Q: A lone tyrosine sits among the valines and leucines of this site on a DUF3244 domain-containing protein. Our binder is an 88-residue minibinder.

The target sequence is: MKEVSLPAAIVHLSVVLPRFSEVGSYNVNVSKDKTGSQIIATGAGNAVERDGGKVSVNVMLDLRAAKPGAYFLATVRGTDNGTYYYPLKIN

The starting design is: MDKYLIKKHAFKKNKNVVKYFEIEATVEDISDEQIKALIKSVFEEAKEEGAKVKAKEKKKGDRYEFYLEARSDNKDEFSVYSFKVIKL

This is the structural model for those sequences.
Amino acid sequence: MKEVSLPAAIVHLSVVLPRFSEVGSYNVNVSKDKTGSQIIATGAGNAVERDGGKVSVNVMLDLRAAKPGAYFLATVRGTDNGTYYYPLKIN
Amino acid sequence: MDKYLIKKHAFKKNKNVVKYFEIEATVEDISDEQIKALIKSVFEEAKEEGAKVKAKEKKKGDRYEFYLEARSDNKDEFSVYSFKVIKL
Repeated sequence: MKEVSLPAAIVHLSVVLPRFSEVGSYNVNVSKDKTGSQIIATGAGNAVERDGGKVSVNVMLDLRAAKPGAYFLATVRGTDNGTYYYPLKIN
Repeated sequence: MDKYLIKKHAFKKNKNVVKYFEIEATVEDISDEQIKALIKSVFEEAKEEGAKVKAKEKKKGDRYEFYLEARSDNKDEFSVYSFKVIKL
């Protein structure tokens, strides 16, 4: 399983961050590549610790205008711009 | 406004690293055609990885639910993909 699949719609995401991720401010972007160029959607959220010690961030992303295809979801940590990329398919 | 719960778990385990990616999504104004496309995308992804796919679609009581579960197993590696759509 390489990708997460999302519809081309308004989505309210809960993204579980890597283990030991810092709580606090994050941006979540959807882009066509891993360079941060051509961002098609962005949302901001505050990552909080959940039950079981998981850290997650809730964001809203508007994907309605996205053409079906392969994208990347990026989590960008607000304090140092630390970025993780995840393959994303939009249907 | 209709909301649908979409939940995907995907992880891959080997001797050195457990990869874990978890997203939950609530989606506004999703159409039946978009739901079908999402389900088809999940099946295609599982087949590309050579997984055996088990799919279940259920109507439950007075509520209409789409429930899709794709699973694969092998010796030192397995993937679990669970996708549930509930019209709220």

What kind of evidence do we have?

A: Every structure and outcome here is computed, not measured. The starting design, our first baseline, has no reliably modelled position on the target.

Q: Is the L38K variant predicted to bind more strongly or more weakly?

A: More weakly. The replacement puts a charge in place of a hydrophobic side chain on the binder's first helix. Neither version docks convincingly, so contacts cannot explain the drop.

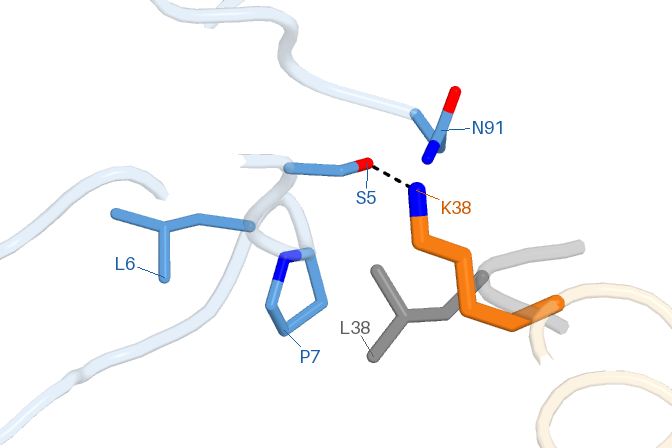
L38K near target S5, L6, P7 and N91, with the old side chain gray, the new one orange and target residues blue. In every panel, a dashed line is a polar contact in that particular model; the text follows the consensus of the predictions, so the two can differ.

Q: How would you describe the impact of V27R/Q34Y?

A: Negative, by prediction. The binder's second strand gains a charge and its first helix an aromatic ring. Placement stays uncertain, and neither replacement can be singled out.

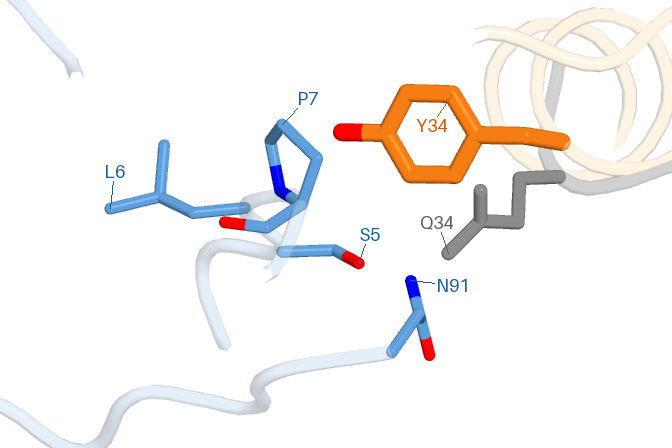
Q34Y near target S5, L6, P7 and N91, with the old binder laid onto the new pose.

Q: What is your verdict on A10G/E22L/L38N/E49I?

A: A predicted hindrance. The replacements span the first two strands and first helix, again with no dependable interface to interpret. The starting design remains the baseline.

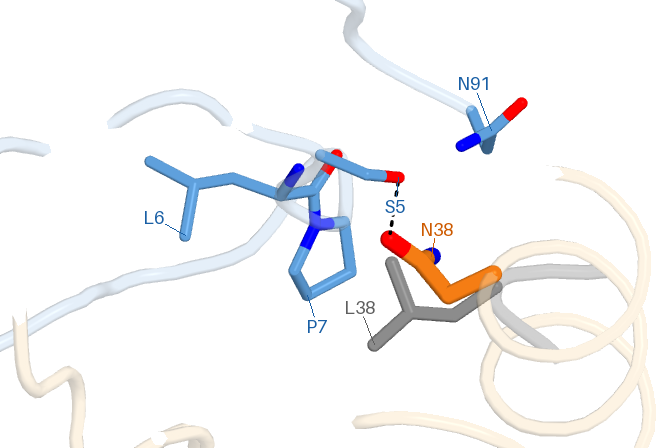
L38N near target S5, L6, P7 and N91.

Q: E22Y would impair recognition of the target. True?

A: Not true; predicted recognition stays about steady. A pose does emerge, with binder Y22 resting against target V16 and hydrogen-bonding to it backbone to backbone. That strand pairing brings no clear advantage, so the replacement is dropped.

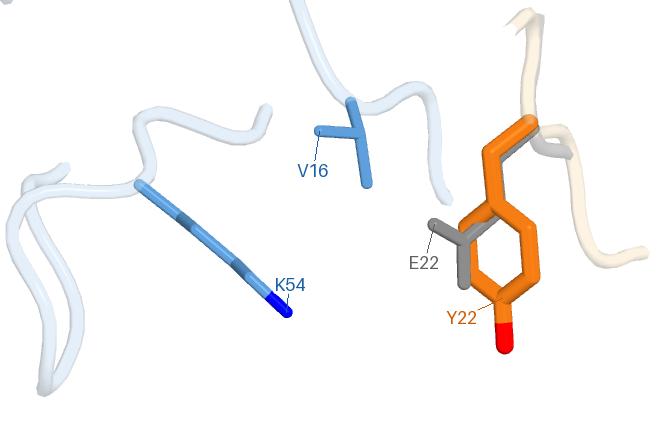
E22Y with target V16 and K54.

Q: Is E49D worth pursuing?

A: Yes, it is predicted to bind better. Where the baseline has no settled pose, binder D49 on the first helix forms a salt bridge with target K2. The shorter acid may present its charge more suitably. E49D enters the baseline.

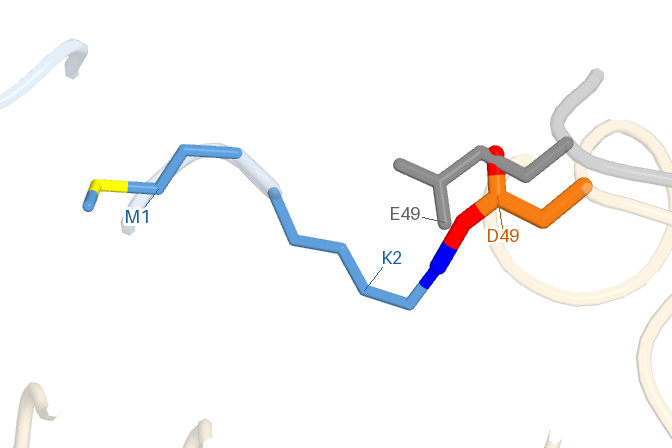
E49D with target M1 and K2.

Q: Is K8E/F21H/I23N/L38F a stronger binder or a weaker one?

A: Far stronger, by prediction, and it becomes the baseline. Binder F38 keeps leucine's contacts with target S5 and L6 and also reaches P7, a good partner for an aromatic ring. On the first strand, E8 bonds to the backbone of target S5, whereas K8 bonds to S5 and the E3 backbone.

On the second strand, H21 lies against target V4 and Y86 as phenylalanine does, adding a hydrogen bond to the K2 backbone. N23 keeps target L13 but loses isoleucine's contacts with V4 and V15. Binder E45 gains a salt bridge to target K89, while D49 loses its bridge. No one replacement can claim the gain.

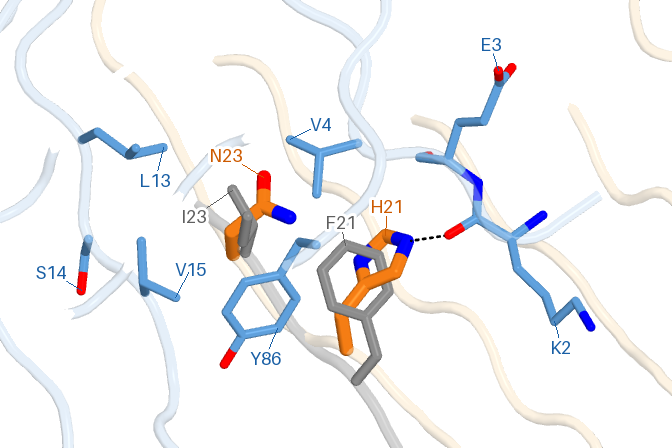
F21H and I23N with target K2, V4, L13, V15 and Y86.

Q: How does K12E/H21Y/E22M/A46M affect binding?

A: Very negatively, in the prediction. Binder Y21 leaves target Y86 and engages M1 through V4. M22 still touches target V16 but lacks glutamate's backbone pairing there and its salt bridge to K54. Binder E12 newly bonds to the target's M1 backbone, and M46 meets K2. These additions may not make up for the lost anchoring of the second strand.

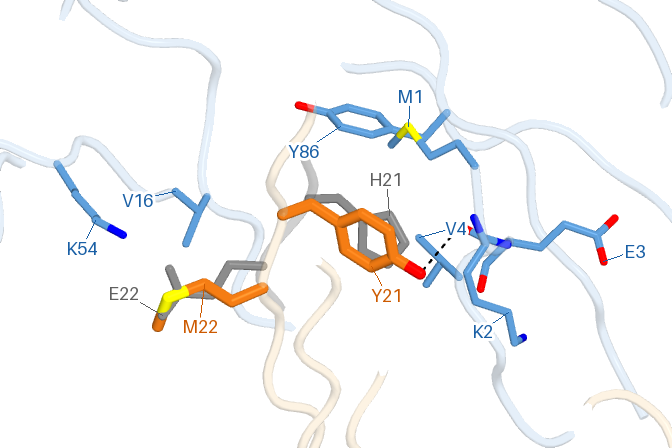
H21Y and E22M with target M1, K2, V4, V16, K54 and Y86.

Q: Is V27S/E28K/F38L/E45D a help, a hindrance or neither?

A: A large predicted hindrance, and the pose becomes unreliable. In the baseline, binder V27 covers target P7 and V11, F38 covers S5 through P7, E28 grazes I10 and H12, and E45 bridges to K89. Shrinking both hydrophobic side chains around the proline is a plausible cause, though it is not isolated.

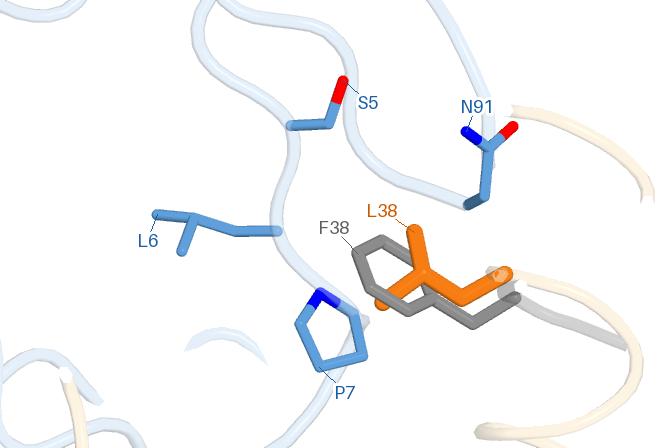
F38L near target S5, L6, P7 and N91, with the variant laid onto the earlier design's pose.

Q: A10V would impair recognition. True?

A: True, predicted recognition is badly impaired. On the binder's first strand, alanine brushes target M1 and K2, and valine brushes K2 and V4. Despite some new contacts elsewhere, binder H21 loses its bond to the target's K2 backbone and E22 its pairing with V16. In this baseline, the branched side chain may shift the neighboring strand.

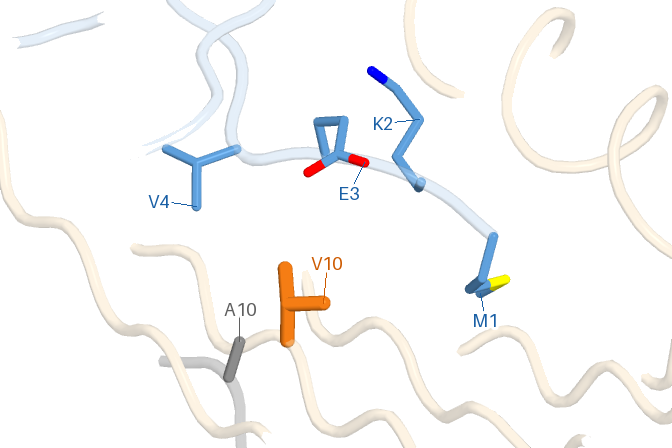
A10V with target M1, K2, E3 and V4.

Q: Is T26V/E45L worth pursuing?

A: No, it is predicted to bind far worse, with no trustworthy pose. Baseline T26 pairs with target H12 through its backbone, which valine could also do. Leucine cannot reproduce the salt bridge from binder E45 to target K89, making it the likelier culprit, although the two change together.

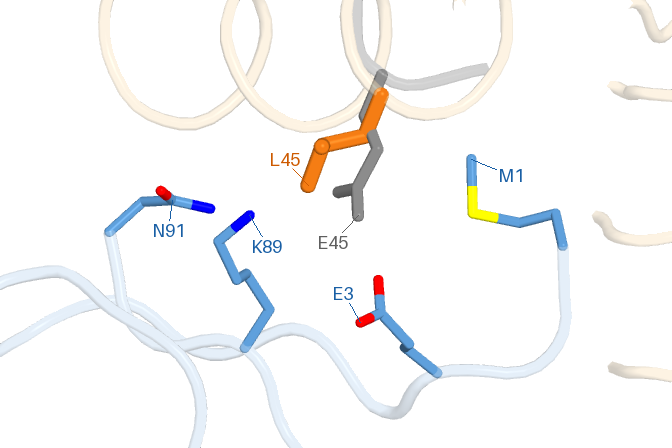
E45L near target M1, E3, K89 and N91, with the variant laid onto the earlier design's pose.

Q: Which describes N23I/T26L, stronger or weaker?

A: Stronger, as modelled. Binder N23 touches only target L13, while the restored isoleucine spans V4, L13 and V15, a hydrophobic patch that should suit it better than an amide. L26 keeps threonine's backbone pairing with target H12. Binder A10 gains contact with target M1, and H21 loses its bond to K2. The credit is shared, and both replacements join the baseline.

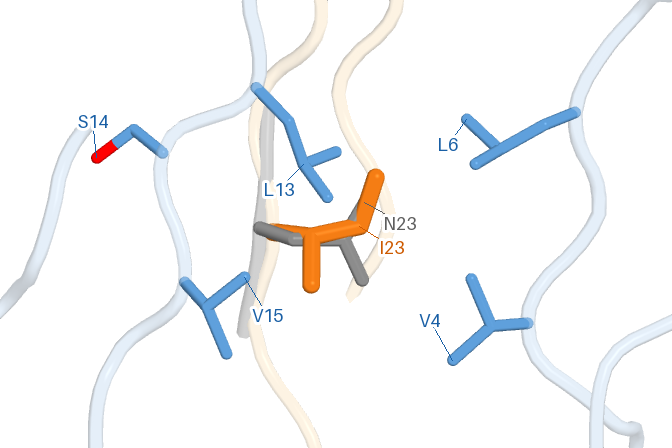
N23I with target V4, L6, L13, S14 and V15.

Q: What is the impact of E45D alone?

A: Negligible, most likely, in the model. Binder E45 bridges target K2 and K89 but sits near the like charge of E3. Aspartate keeps the K89 bridge and still touches K2, while shedding both the K2 bridge and the close approach to E3. Those effects may cancel. The baseline keeps E45.

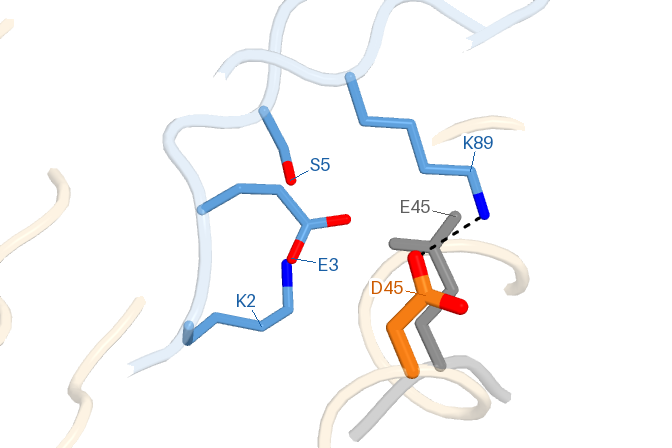
E45D with target K2, E3, S5 and K89.

Q: What is your verdict on I23Q/L26T/A37S/A46D?

A: A major predicted hindrance. Binder Q23 retains target V4 and L13 but loses V15, and brings an amide into the hydrophobic patch. T26 preserves the pairing with target H12. On the helix, S37 loses alanine's faint contact with target N91, while D46 turns a light touch on K2 into a salt bridge. That bridge does not rescue the variant. The polar residue at 23 is a reasonable suspect, but unproven.

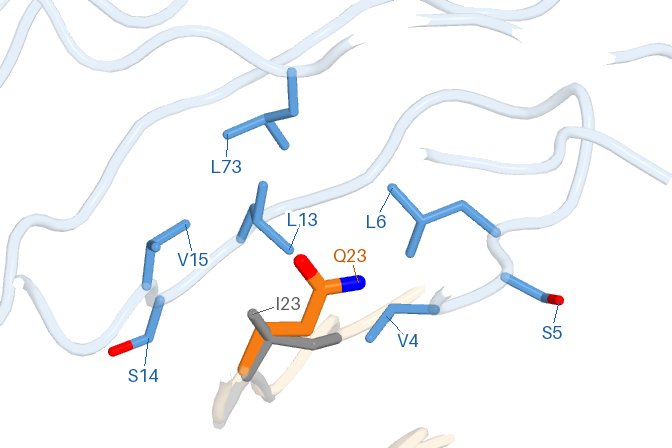
I23Q with target V4, L6, L13 and V15.

Q: A10V/E45D would impair recognition. True?

A: Not true; predicted recognition is roughly unchanged, and the baseline stands. Binder V10 skims target M1 through V4, where alanine rests on M1. D45 keeps the bridge to target K89 but loses K2. Binder H21 trades target E3 and V4 for a hydrogen bond to Y84. The earlier penalty of A10V evidently depends on its surroundings, and the contacts do not settle why.

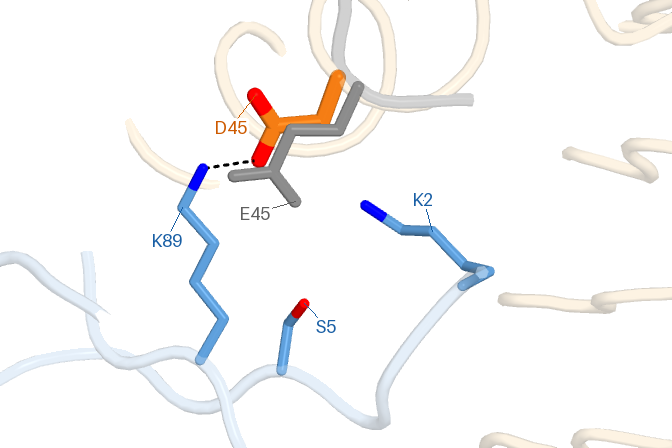
E45D with target K2, S5 and K89.

Q: Is F11Y/L26I/I30V/S41W worth pursuing?

A: Not for binding, which is predicted to stay about the same. Binder W41 reaches target K89 as well as serine's partner N91, and I26 maintains the pairing with H12. However, V30 gives up isoleucine's contact with target P7 and only grazes A9, while Y11 loses a faint touch on M1. Gains and losses may balance, and nothing is carried forward.

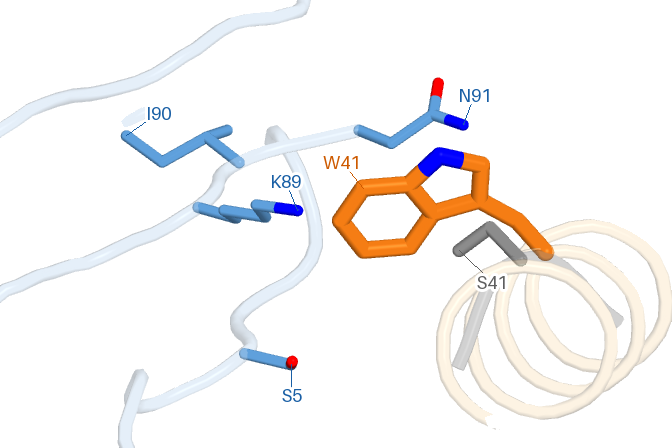
S41W with target S5, K89, I90 and N91.

Q: Is F11I a stronger binder or a weaker one?

A: Neither; it is predicted to bind about equally. Both side chains on the binder's first strand scarcely reach target M1, so the position probably contributes little. Binder E45 gains a hydrogen bond to target N91 and K19 loses contact with M1. The baseline is unchanged.

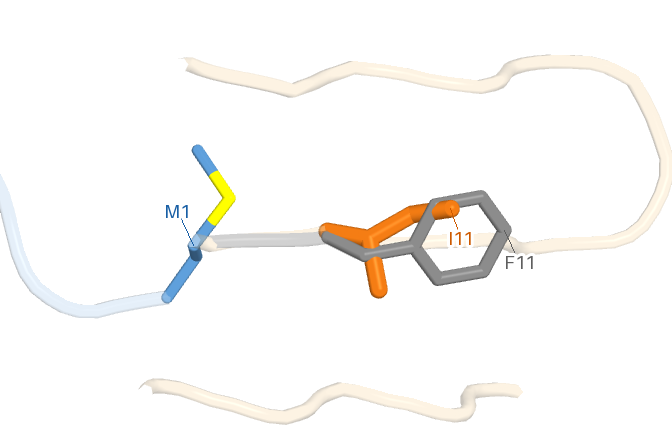
F11I with target M1.

Q: Which design is best overall?

A: The baseline reached with N23I/T26L. It differs from the start by K8E/F21H/T26L/L38F/E49D, has a confidently modelled interface and is predicted to bind far better.

Its sequence is: MDKYLIKEHAFKKNKNVVKYHEIEALVEDISDEQIKAFIKSVFEEAKEDGAKVKAKEKKKGDRYEFYLEARSDNKDEFSVYSFKVIKL

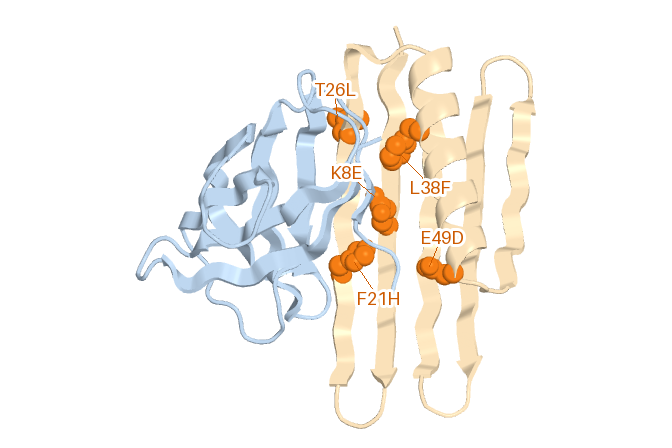
The whole final complex, with the target pale blue, the binder pale orange and side chains that differ from the start as orange spheres.

Q: What does this target want from a binder?

A: The predictions favor a strand paired along the target's own, with binder positions 22, 24 and 26 bonding to the backbones of target V16, S14 and H12. Glutamate at 22 also reaches target K54, while 26 accepts leucine or isoleucine.

They favor hydrophobic cover beside that pairing: binder I23 over target V4, L13 and V15, and binder I6, V27, I30 and F38 around target P7. Binder H21 fits against target V4 and Y86, E8 bonds to the S5 backbone, and an acid at 45, glutamate or aspartate, meets target K89.

Although mostly from combined replacements, the predictions argue against an amide at binder position 23, shrinking 27 and 38 together, removing the acid at 45, or disturbing the backbone pairing at 22. Extra bulk at 10 is risky, and an added salt bridge to target K2 is no guarantee of better predicted binding.